Side-chain changes in a nanobody against an HPt domain-containing protein

The starting design was a 115-residue nanobody (VHH), modelled with its CDR2 and nearby framework lying against a mostly helical patch of an HPt domain-containing protein from Phyllobacteriaceae. Nothing was measured in the lab: the structures were computed, and each effect was judged by how a prediction model rated the interface.

Target, possibly one domain of the protein: MLALFVQQALSVRDKIVDADLKDRLLLAHGLKGSARGVGAFAIADCATEIERSPEDGQTLKRLGKLIDEVRDFIAAINR

Starting nanobody: QVQLQESGGGLVQPGGSLRLSCAASGSISSLKFVGWYRQPPGKQREWVATILSSDLQLYADSVKGRFAISRDNAKNTVYLQMNDLKPEDTAVYYCNAYSSSSESWGQGTQVTVSS

Co-folded model of the target and the binder:
Amino acid sequence: MLALFVQQALSVRDKIVDADLKDRLLLAHGLKGSARGVGAFAIADCATEIERSPEDGQTLKRLGKLIDEVRDFIAAINR
Amino acid sequence: QVQLQESGGGLVQPGGSLRLSCAASGSISSLKFVGWYRQPPGKQREWVATILSSDLQLYADSVKGRFAISRDNAKNTVYLQMNDLKPEDTAVYYCNAYSSSSESWGQGTQVTVSS
């Protein structure tokens, strides 16, 4: 569950900044559902904020940072 | 290097609750990850829950919805609230922290869930 979530989240991080409005909302919506499914509620909340305010650069930056932290954690525990 | 001390373990009946504490000797807010692992009798140590420096919480599937991790930076302490405890939650629980490239472990606290 968590490993699959991280793969999806990394894909979203790479795409969401350059996505048009329609695609950004779809990416945020999908990530919100997956994040809630694995208990990553800070990421789900951030995705909800993007759905509400999709051109907010601060929220997009924060989402990227949160996803990077999860990636780093998974790398640390798989060593 | 940060030193970690767990407390709050004990004997509890199924369905009961316990709150574990992990007190750190240094500033816990500067740590990248602080979390809990457990080693059930006769089994390998397994990951339970982690709180990231952003306060993002992650949980193993087996405890999701029952356990809650939190941090109190003023007290340099991370907590694990364990609810709806089951016999399979019986284990020694270890606090673990990462800073940059170093890792620290506590000595463990025993949790026993028995009817």

Numbering runs sequentially along each chain and follows no antibody scheme. The binder's Phe33, Trp47, Thr50, Leu52 and Leu58 gathered around the target's Phe73, while its Ser53 and Ser54 hydrogen-bonded to the target's Glu69. Binder Leu56 lay against target Ala40, Ala42 and Ile43. At the margins, binder Lys64 met target Val38, and binder Tyr98 met target Ala76. Each variant was made from and compared with the best design so far, called the reference.

Leu56→Glu + Leu58→Ile ranked lower than the starting design. Leu56 had covered the target's Ala40, Ala42 and Ile43, and Leu58 its Leu2 and Phe73, but the variant could not be placed reliably. A charge beside nonpolar residues may have been costly, as may the altered branching next to Phe73.

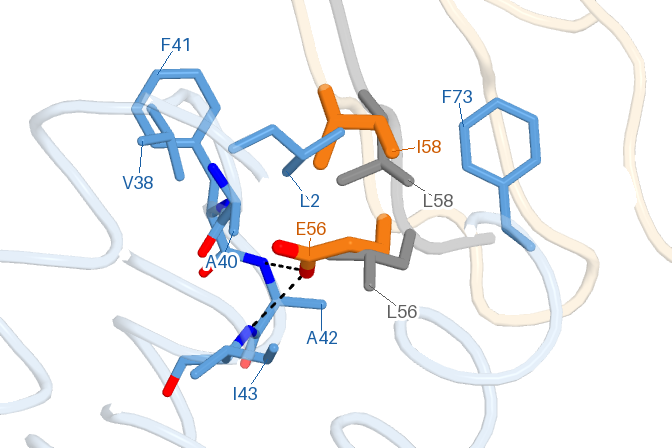
Leu56→Glu + Leu58→Ile, with old side chains in gray, new ones in orange and target residues, including Leu2, Ala42 and Phe73, in blue. The close-ups each come from a single predicted structure, whose polar contacts are dashed; only those that persist from model to model count as bonds in the text.

The predicted effect of Phe33→Ile + Leu56→Ile was negative. Phe33 in CDR1 had rested on target Asp72 and Phe73, and no dependable pose emerged for the variant. Both positions stayed hydrophobic, which suggests that shape or reach mattered at one or both.

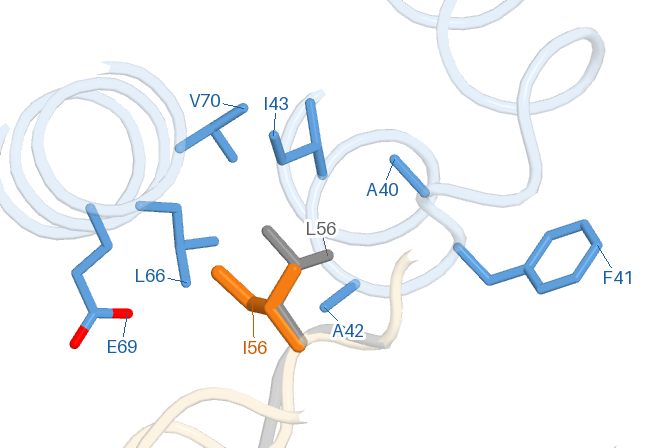
Leu56→Ile, laid onto the reference pose near target Ala40, Ala42 and Ile43.

Leu52→Phe + Ser53→Asp + Ser54→Asn was expected to hurt. All three original residues had engaged target Glu69, with Leu52 also touching Val70 and Phe73. The new arrangement was uncertain, but aspartate could repel the glutamate, and the larger neighbours could crowd the loop.

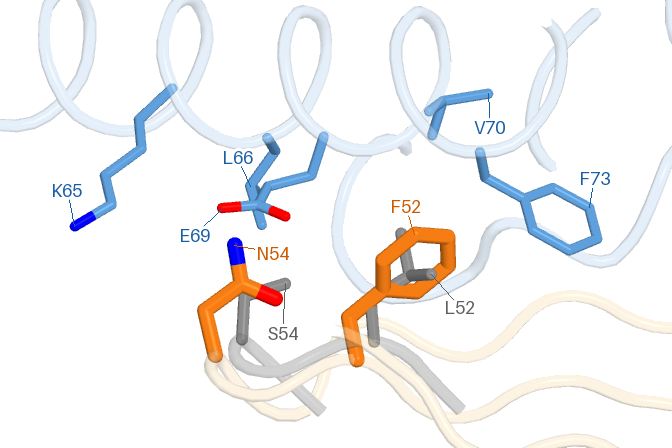
Leu52→Phe and Ser54→Asn beside target Glu69, Val70 and Phe73.

On its own, Phe33→Lys was predicted to weaken binding. Although lysine might in principle pair with target Asp72, the model found no convincing placement for the nanobody. A flexible, charged chain was probably a poor substitute for a ring against target Phe73.

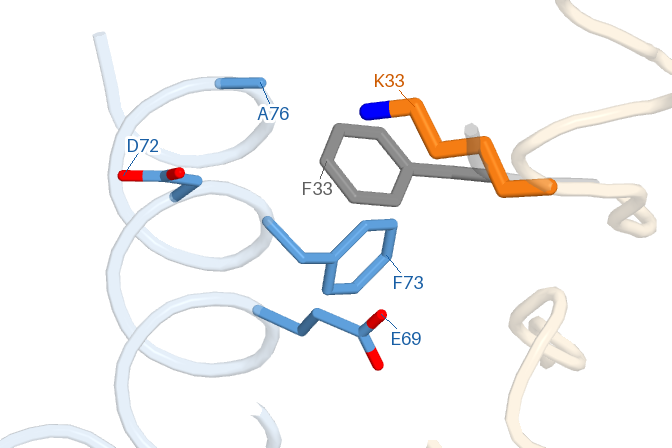
Phe33→Lys near target Asp72, Phe73 and Ala76.

Leu56→Gln ranked higher and became the reference. Where leucine had only pressed against target Ala40, Ala42 and Ile43, glutamine kept the Ala42 contact, reached Leu66, and hydrogen-bonded to the Leu66 backbone and to Glu69. The site appeared to suit a neutral side chain whose carbon stem can pack while its amide tip finds polar partners.

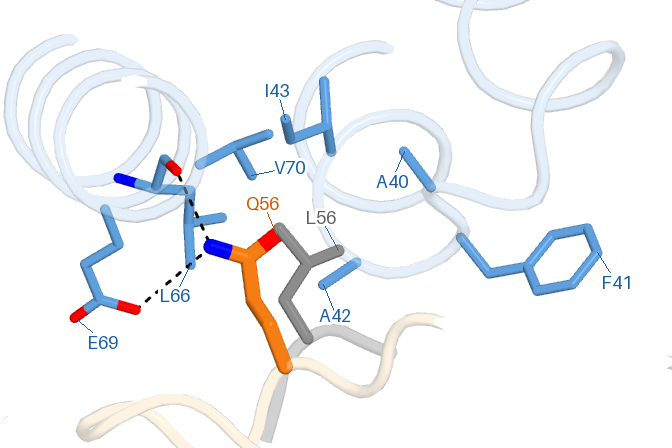
Leu56→Gln among target Ala42, Leu66 and Glu69.

Ser53→Lys left the ranking about the same and was not kept. Serine's hydrogen bond to target Glu69 gave way to a glancing contact, with no salt bridge despite the opposite charges. That hydrogen bond therefore seemed dispensable in this design.

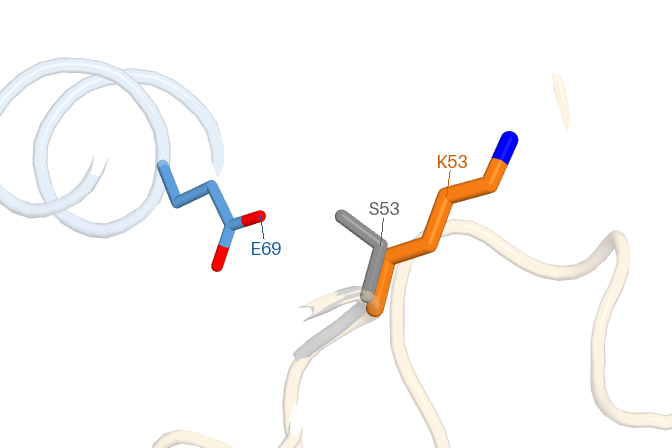
Ser53→Lys next to target Glu69.

With Phe33→Trp + Leu52→Glu, the predicted effect was strongly negative. Both original residues had touched target Phe73, and the variant's position was left unresolved. Glutamate would bring a negative charge to where Leu52 had met target Glu69 and Val70, while tryptophan may have been too bulky.

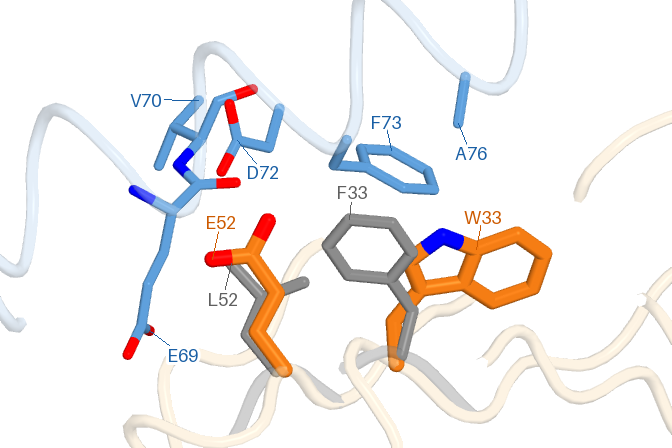
Phe33→Trp + Leu52→Glu, laid onto the reference pose by target Glu69, Val70 and Phe73.

Phe33→Leu + Thr50→Arg + Ser53→Asn ranked far lower. No trustworthy pose remained to show new contacts. The small Thr50 had sat directly against target Phe73, where a long, charged arginine would plausibly struggle to fit, though the loss of the binder's ring or its serine could also have contributed.

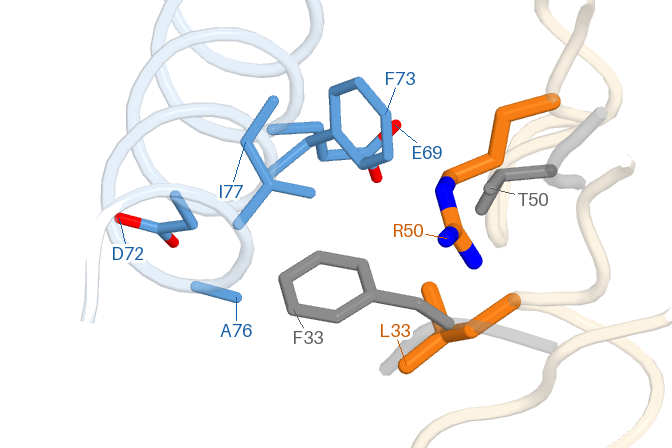
Phe33→Leu and Thr50→Arg near target Asp72, Phe73 and Ile77.

Phe33→Leu + Thr50→Ala + Leu52→Pro was expected to hurt badly. It shrank side chains that had surrounded target Phe73, and the model could no longer seat the nanobody with confidence. Poorer coverage of that ring is a likely cause, and proline may also have distorted CDR2.

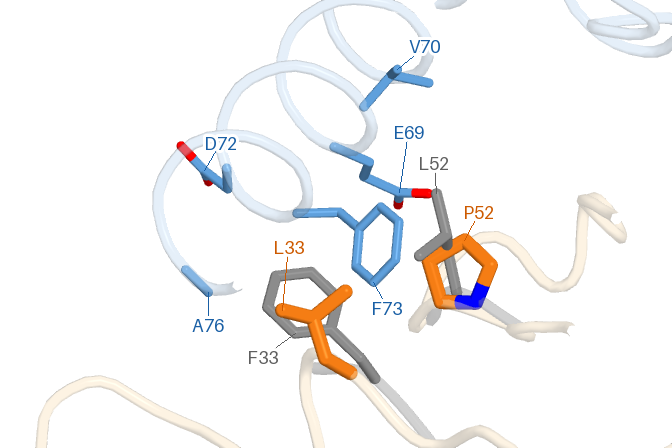
Phe33→Leu and Leu52→Pro, laid onto the reference pose near target Val70 and Phe73.

Phe33→Tyr + Gln57→Pro was predicted to strengthen binding greatly, and both changes were carried forward. Tyr33 stayed on target Phe73 but no longer touched Asp72. Gln57 had only grazed target Gly39, whereas Pro57 rested on Phe41. Elsewhere, binder Trp47 reached target Ile77, and binder Ser53 added a backbone hydrogen bond to target Glu69. Binder Gln56 let go of target Leu66 and Glu69 and picked up Ala40. Proline restricts the backbone and may have held CDR2 in a better-fitting shape, but its share could not be separated from tyrosine's.

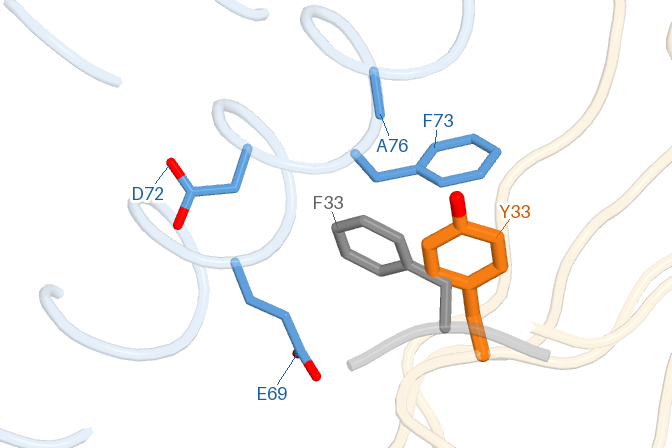
Phe33→Tyr beside target Asp72, Phe73 and Ala76.

Ile28→Val + Ser54→Thr + Pro57→Gln ranked far below the new reference. Position 28 had no lasting target contact either way. Thr54 leaned on target Leu66 and Glu69 and still hydrogen-bonded to Glu69, but neither it nor Ser53 now did so through the backbone. Gln57 only brushed target Gly39 and Ala40, and binder Gln56 traded its hydrogen bonds to the target backbone at Phe41 and Ala42 for bonding at Ile43. This suggests that the loop shifted, through the loss of proline, the added methyl group of threonine, or both.

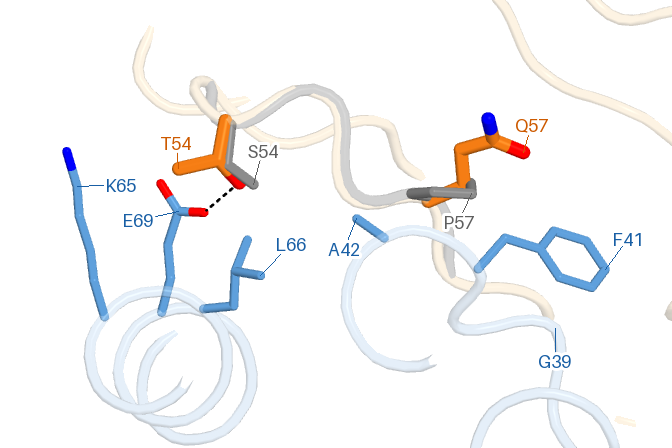
Ser54→Thr and Pro57→Gln with target Gly39, Phe41, Leu66 and Glu69.

Leu31→Phe + Ser101→Thr made no appreciable difference, so the reference stayed. Neither position steadily touched the target before or after. Binder Gln56 lost its contact with target Val70, apparently at little cost.

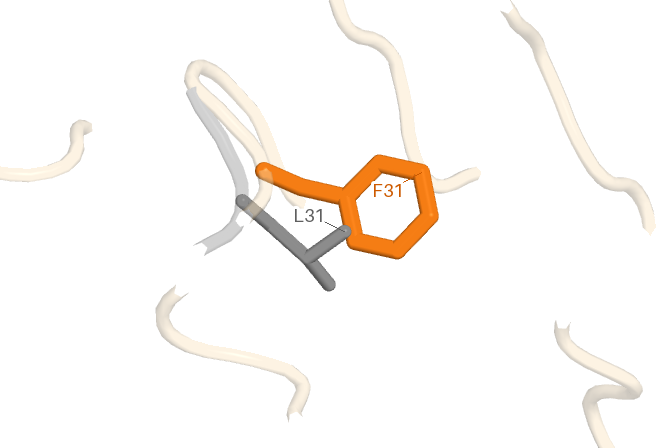
Leu31→Phe, with no target residue close enough to be drawn.

Tyr33→Phe + Ser53→Lys + Ser54→Arg had a large negative predicted effect. Phe33 lay on target Asp72, Phe73 and Ala76, while Lys53 lost serine's hydrogen bonds and scarcely reached Glu69. Arg54 formed a salt bridge with Glu69 but also came close to the target's positively charged Lys65. Binder Trp47 lost target Ile77, and binder Gln56 swung back toward target Leu66 and Glu69. Repulsion and the altered seating may together have outweighed the salt bridge.

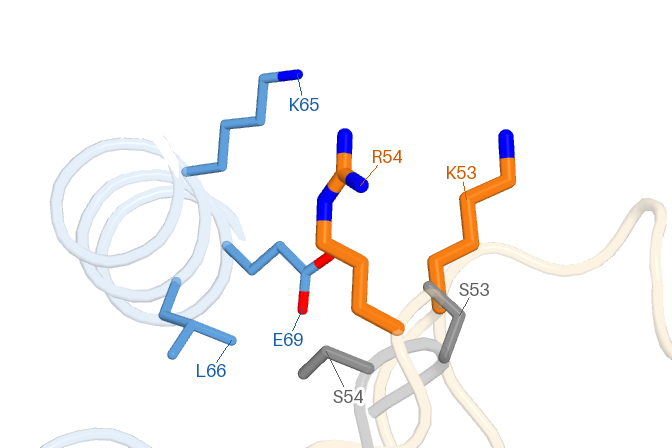
Ser54→Arg and Ser53→Lys near target Lys65, Leu66 and Glu69.

Ser53→Asp + Pro57→Gly + Tyr59→Leu was predicted to weaken binding sharply. The original residues had contacted target Glu69, Phe41 and Gly39 respectively, and the variant's pose was too uncertain to read. Aspartate facing a glutamate and a flexible glycine replacing proline are both plausible liabilities, as is losing the tyrosine ring.

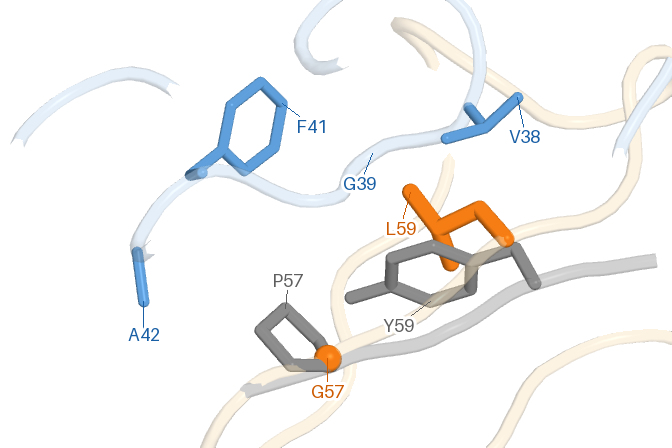
Tyr59→Leu and Pro57→Gly by target Val38, Gly39 and Phe41.

Ser101→Thr alone was essentially neutral and was not adopted. Neither side chain made a persistent contact with the target, consistent with this part of CDR3 lying outside the interface.

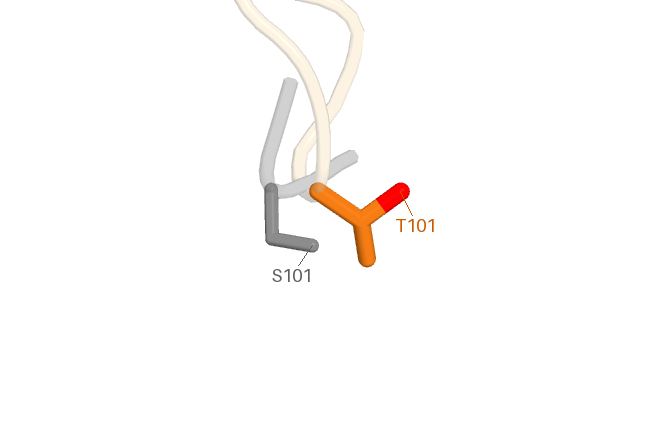
Ser101→Thr, with no target residue near enough to show.

Tyr33→Trp + Leu58→Ser + Tyr59→Leu ranked far lower. Tyr33 and Leu58 had both met target Phe73, with Leu58 also covering Val70, and Tyr59 had lain on target Gly39. The variant had no reliable placement. Serine would likely leave nonpolar surface uncovered, and tryptophan might not fit where tyrosine had.

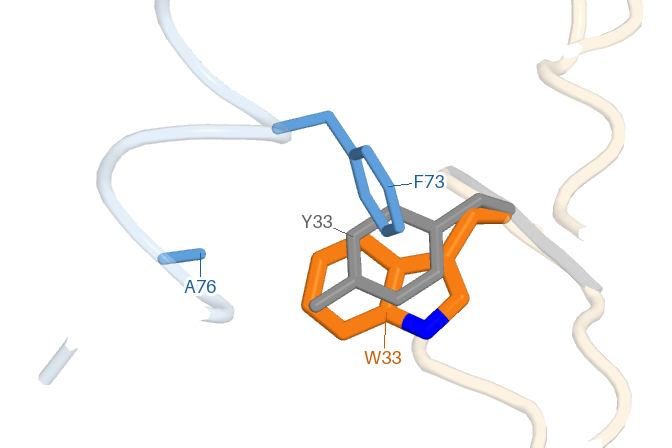
Tyr33→Trp, laid onto the reference pose beside target Phe73 and Ala76.

Tyr33→Phe + Gln56→Val was expected to hurt considerably. Gln56 had nestled against target Ala40, Ala42 and Val70 while hydrogen-bonding to the backbone of Phe41 and Ala42. Valine's short, nonpolar side chain cannot make such bonds, which may explain the drop. However, the tyrosine hydroxyl was removed too, and no clear pose was available to tell the effects apart.

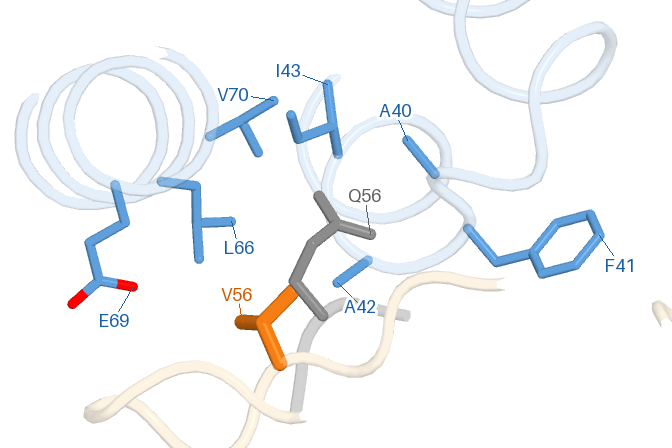
Gln56→Val among target Ala40, Phe41, Ala42 and Val70.

The predicted effect of Tyr33→His + Thr50→Ser was strongly negative. The nanobody shifted, and both positions left target Phe73. His33 instead hydrogen-bonded to the target's Arg24, Glu55 and Val17 backbone, Ser50 touched the same Glu55, and binder Trp47 lost target Ile77. The smaller, more polar pair probably held the original hydrophobic patch poorly, and the new polar contacts did not make up for it.

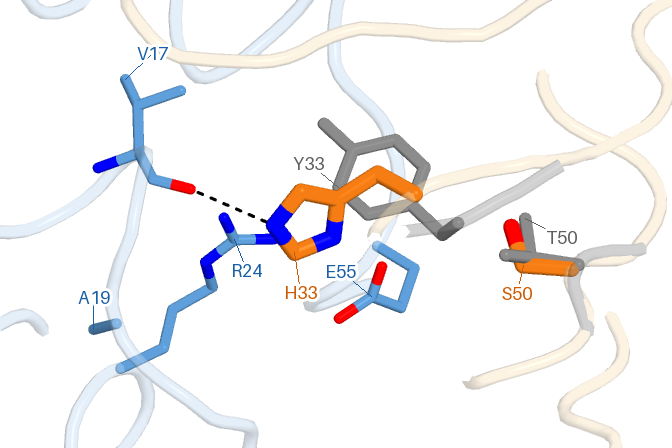
Tyr33→His + Thr50→Ser, with the old binder laid onto the new pose near target Val17, Arg24 and Glu55.

Leu31→Phe + Asp55→Gly + Tyr98→Met was expected to help and became the reference. Binder positions 31 and 55 had no stable target contact before or after. Tyr98 had by then lost its steady contact, and Met98 only skimmed target Ala76, while binder Gln56 lost target Val70. The contacts do not explain the gain. Glycine may have eased the CDR2 turn or removed an unhelpful charge, but it was never tested alone.

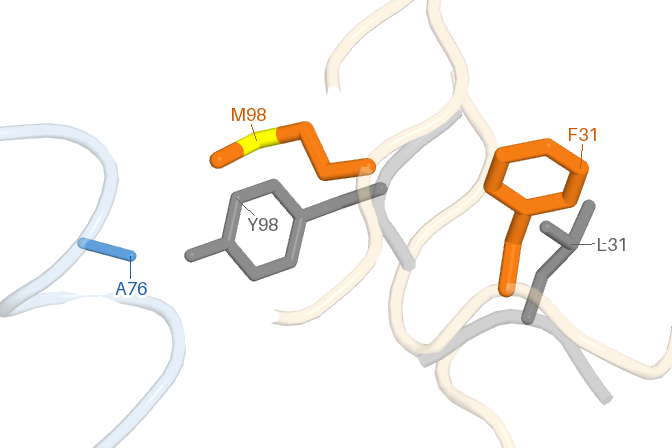
Tyr98→Met and Leu31→Phe, with target Ala76.

That variant was the best overall and ranked far higher than the start. It carried Leu31→Phe + Phe33→Tyr + Asp55→Gly + Leu56→Gln + Gln57→Pro + Tyr98→Met, and its interface was predicted with confidence.

Final nanobody: QVQLQESGGGLVQPGGSLRLSCAASGSISSFKYVGWYRQPPGKQREWVATILSSGQPLYADSVKGRFAISRDNAKNTVYLQMNDLKPEDTAVYYCNAMSSSSESWGQGTQVTVSS

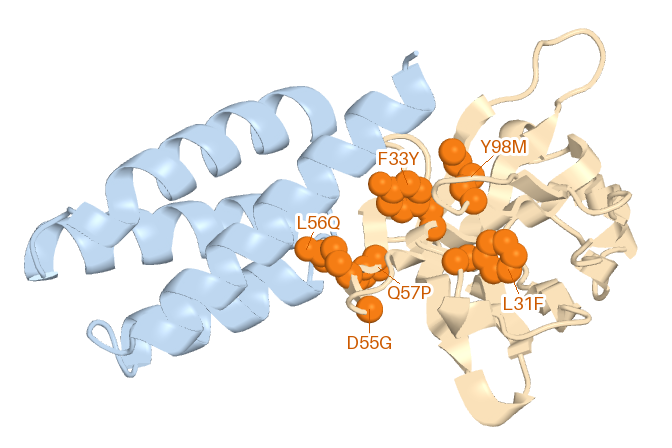
The whole final complex, with the target in pale blue, the binder in pale orange and side chains that differ from the start as orange spheres.

The predictions favored a binder that encloses the target's Phe73 with uncharged, well-fitted side chains: Tyr33 and Trp47 as rings, a compact Thr50, and Leu52 and Leu58, which also covered target Val70. Beside this core, they favored small polar residues at binder positions 53 and 54, bonding to target Glu69 through backbone and side chain, although Ser53 tolerated lysine in an earlier design. At the rim, binder Tyr59 met target Gly39, binder Asp61 met target Met1 and Leu2, and binder Lys64 met target Gly37 and Val38.

At binder position 56 the predictions favored glutamine, the only improvement isolated by a single change. In the final model it packed against target Ala40, Ala42 and Ile43 and bonded to the backbone of Phe41 and Ala42. Binder Tyr33 and Pro57 were favored as a pair, though Pro57 was not among the final contacts and may act through loop shape. The predictions disfavored lysine at position 33 and, on evidence from combined changes only, charged or smaller residues around target Phe73, tryptophan at 33, aspartate at 53, larger residues at 54 and removal of the proline.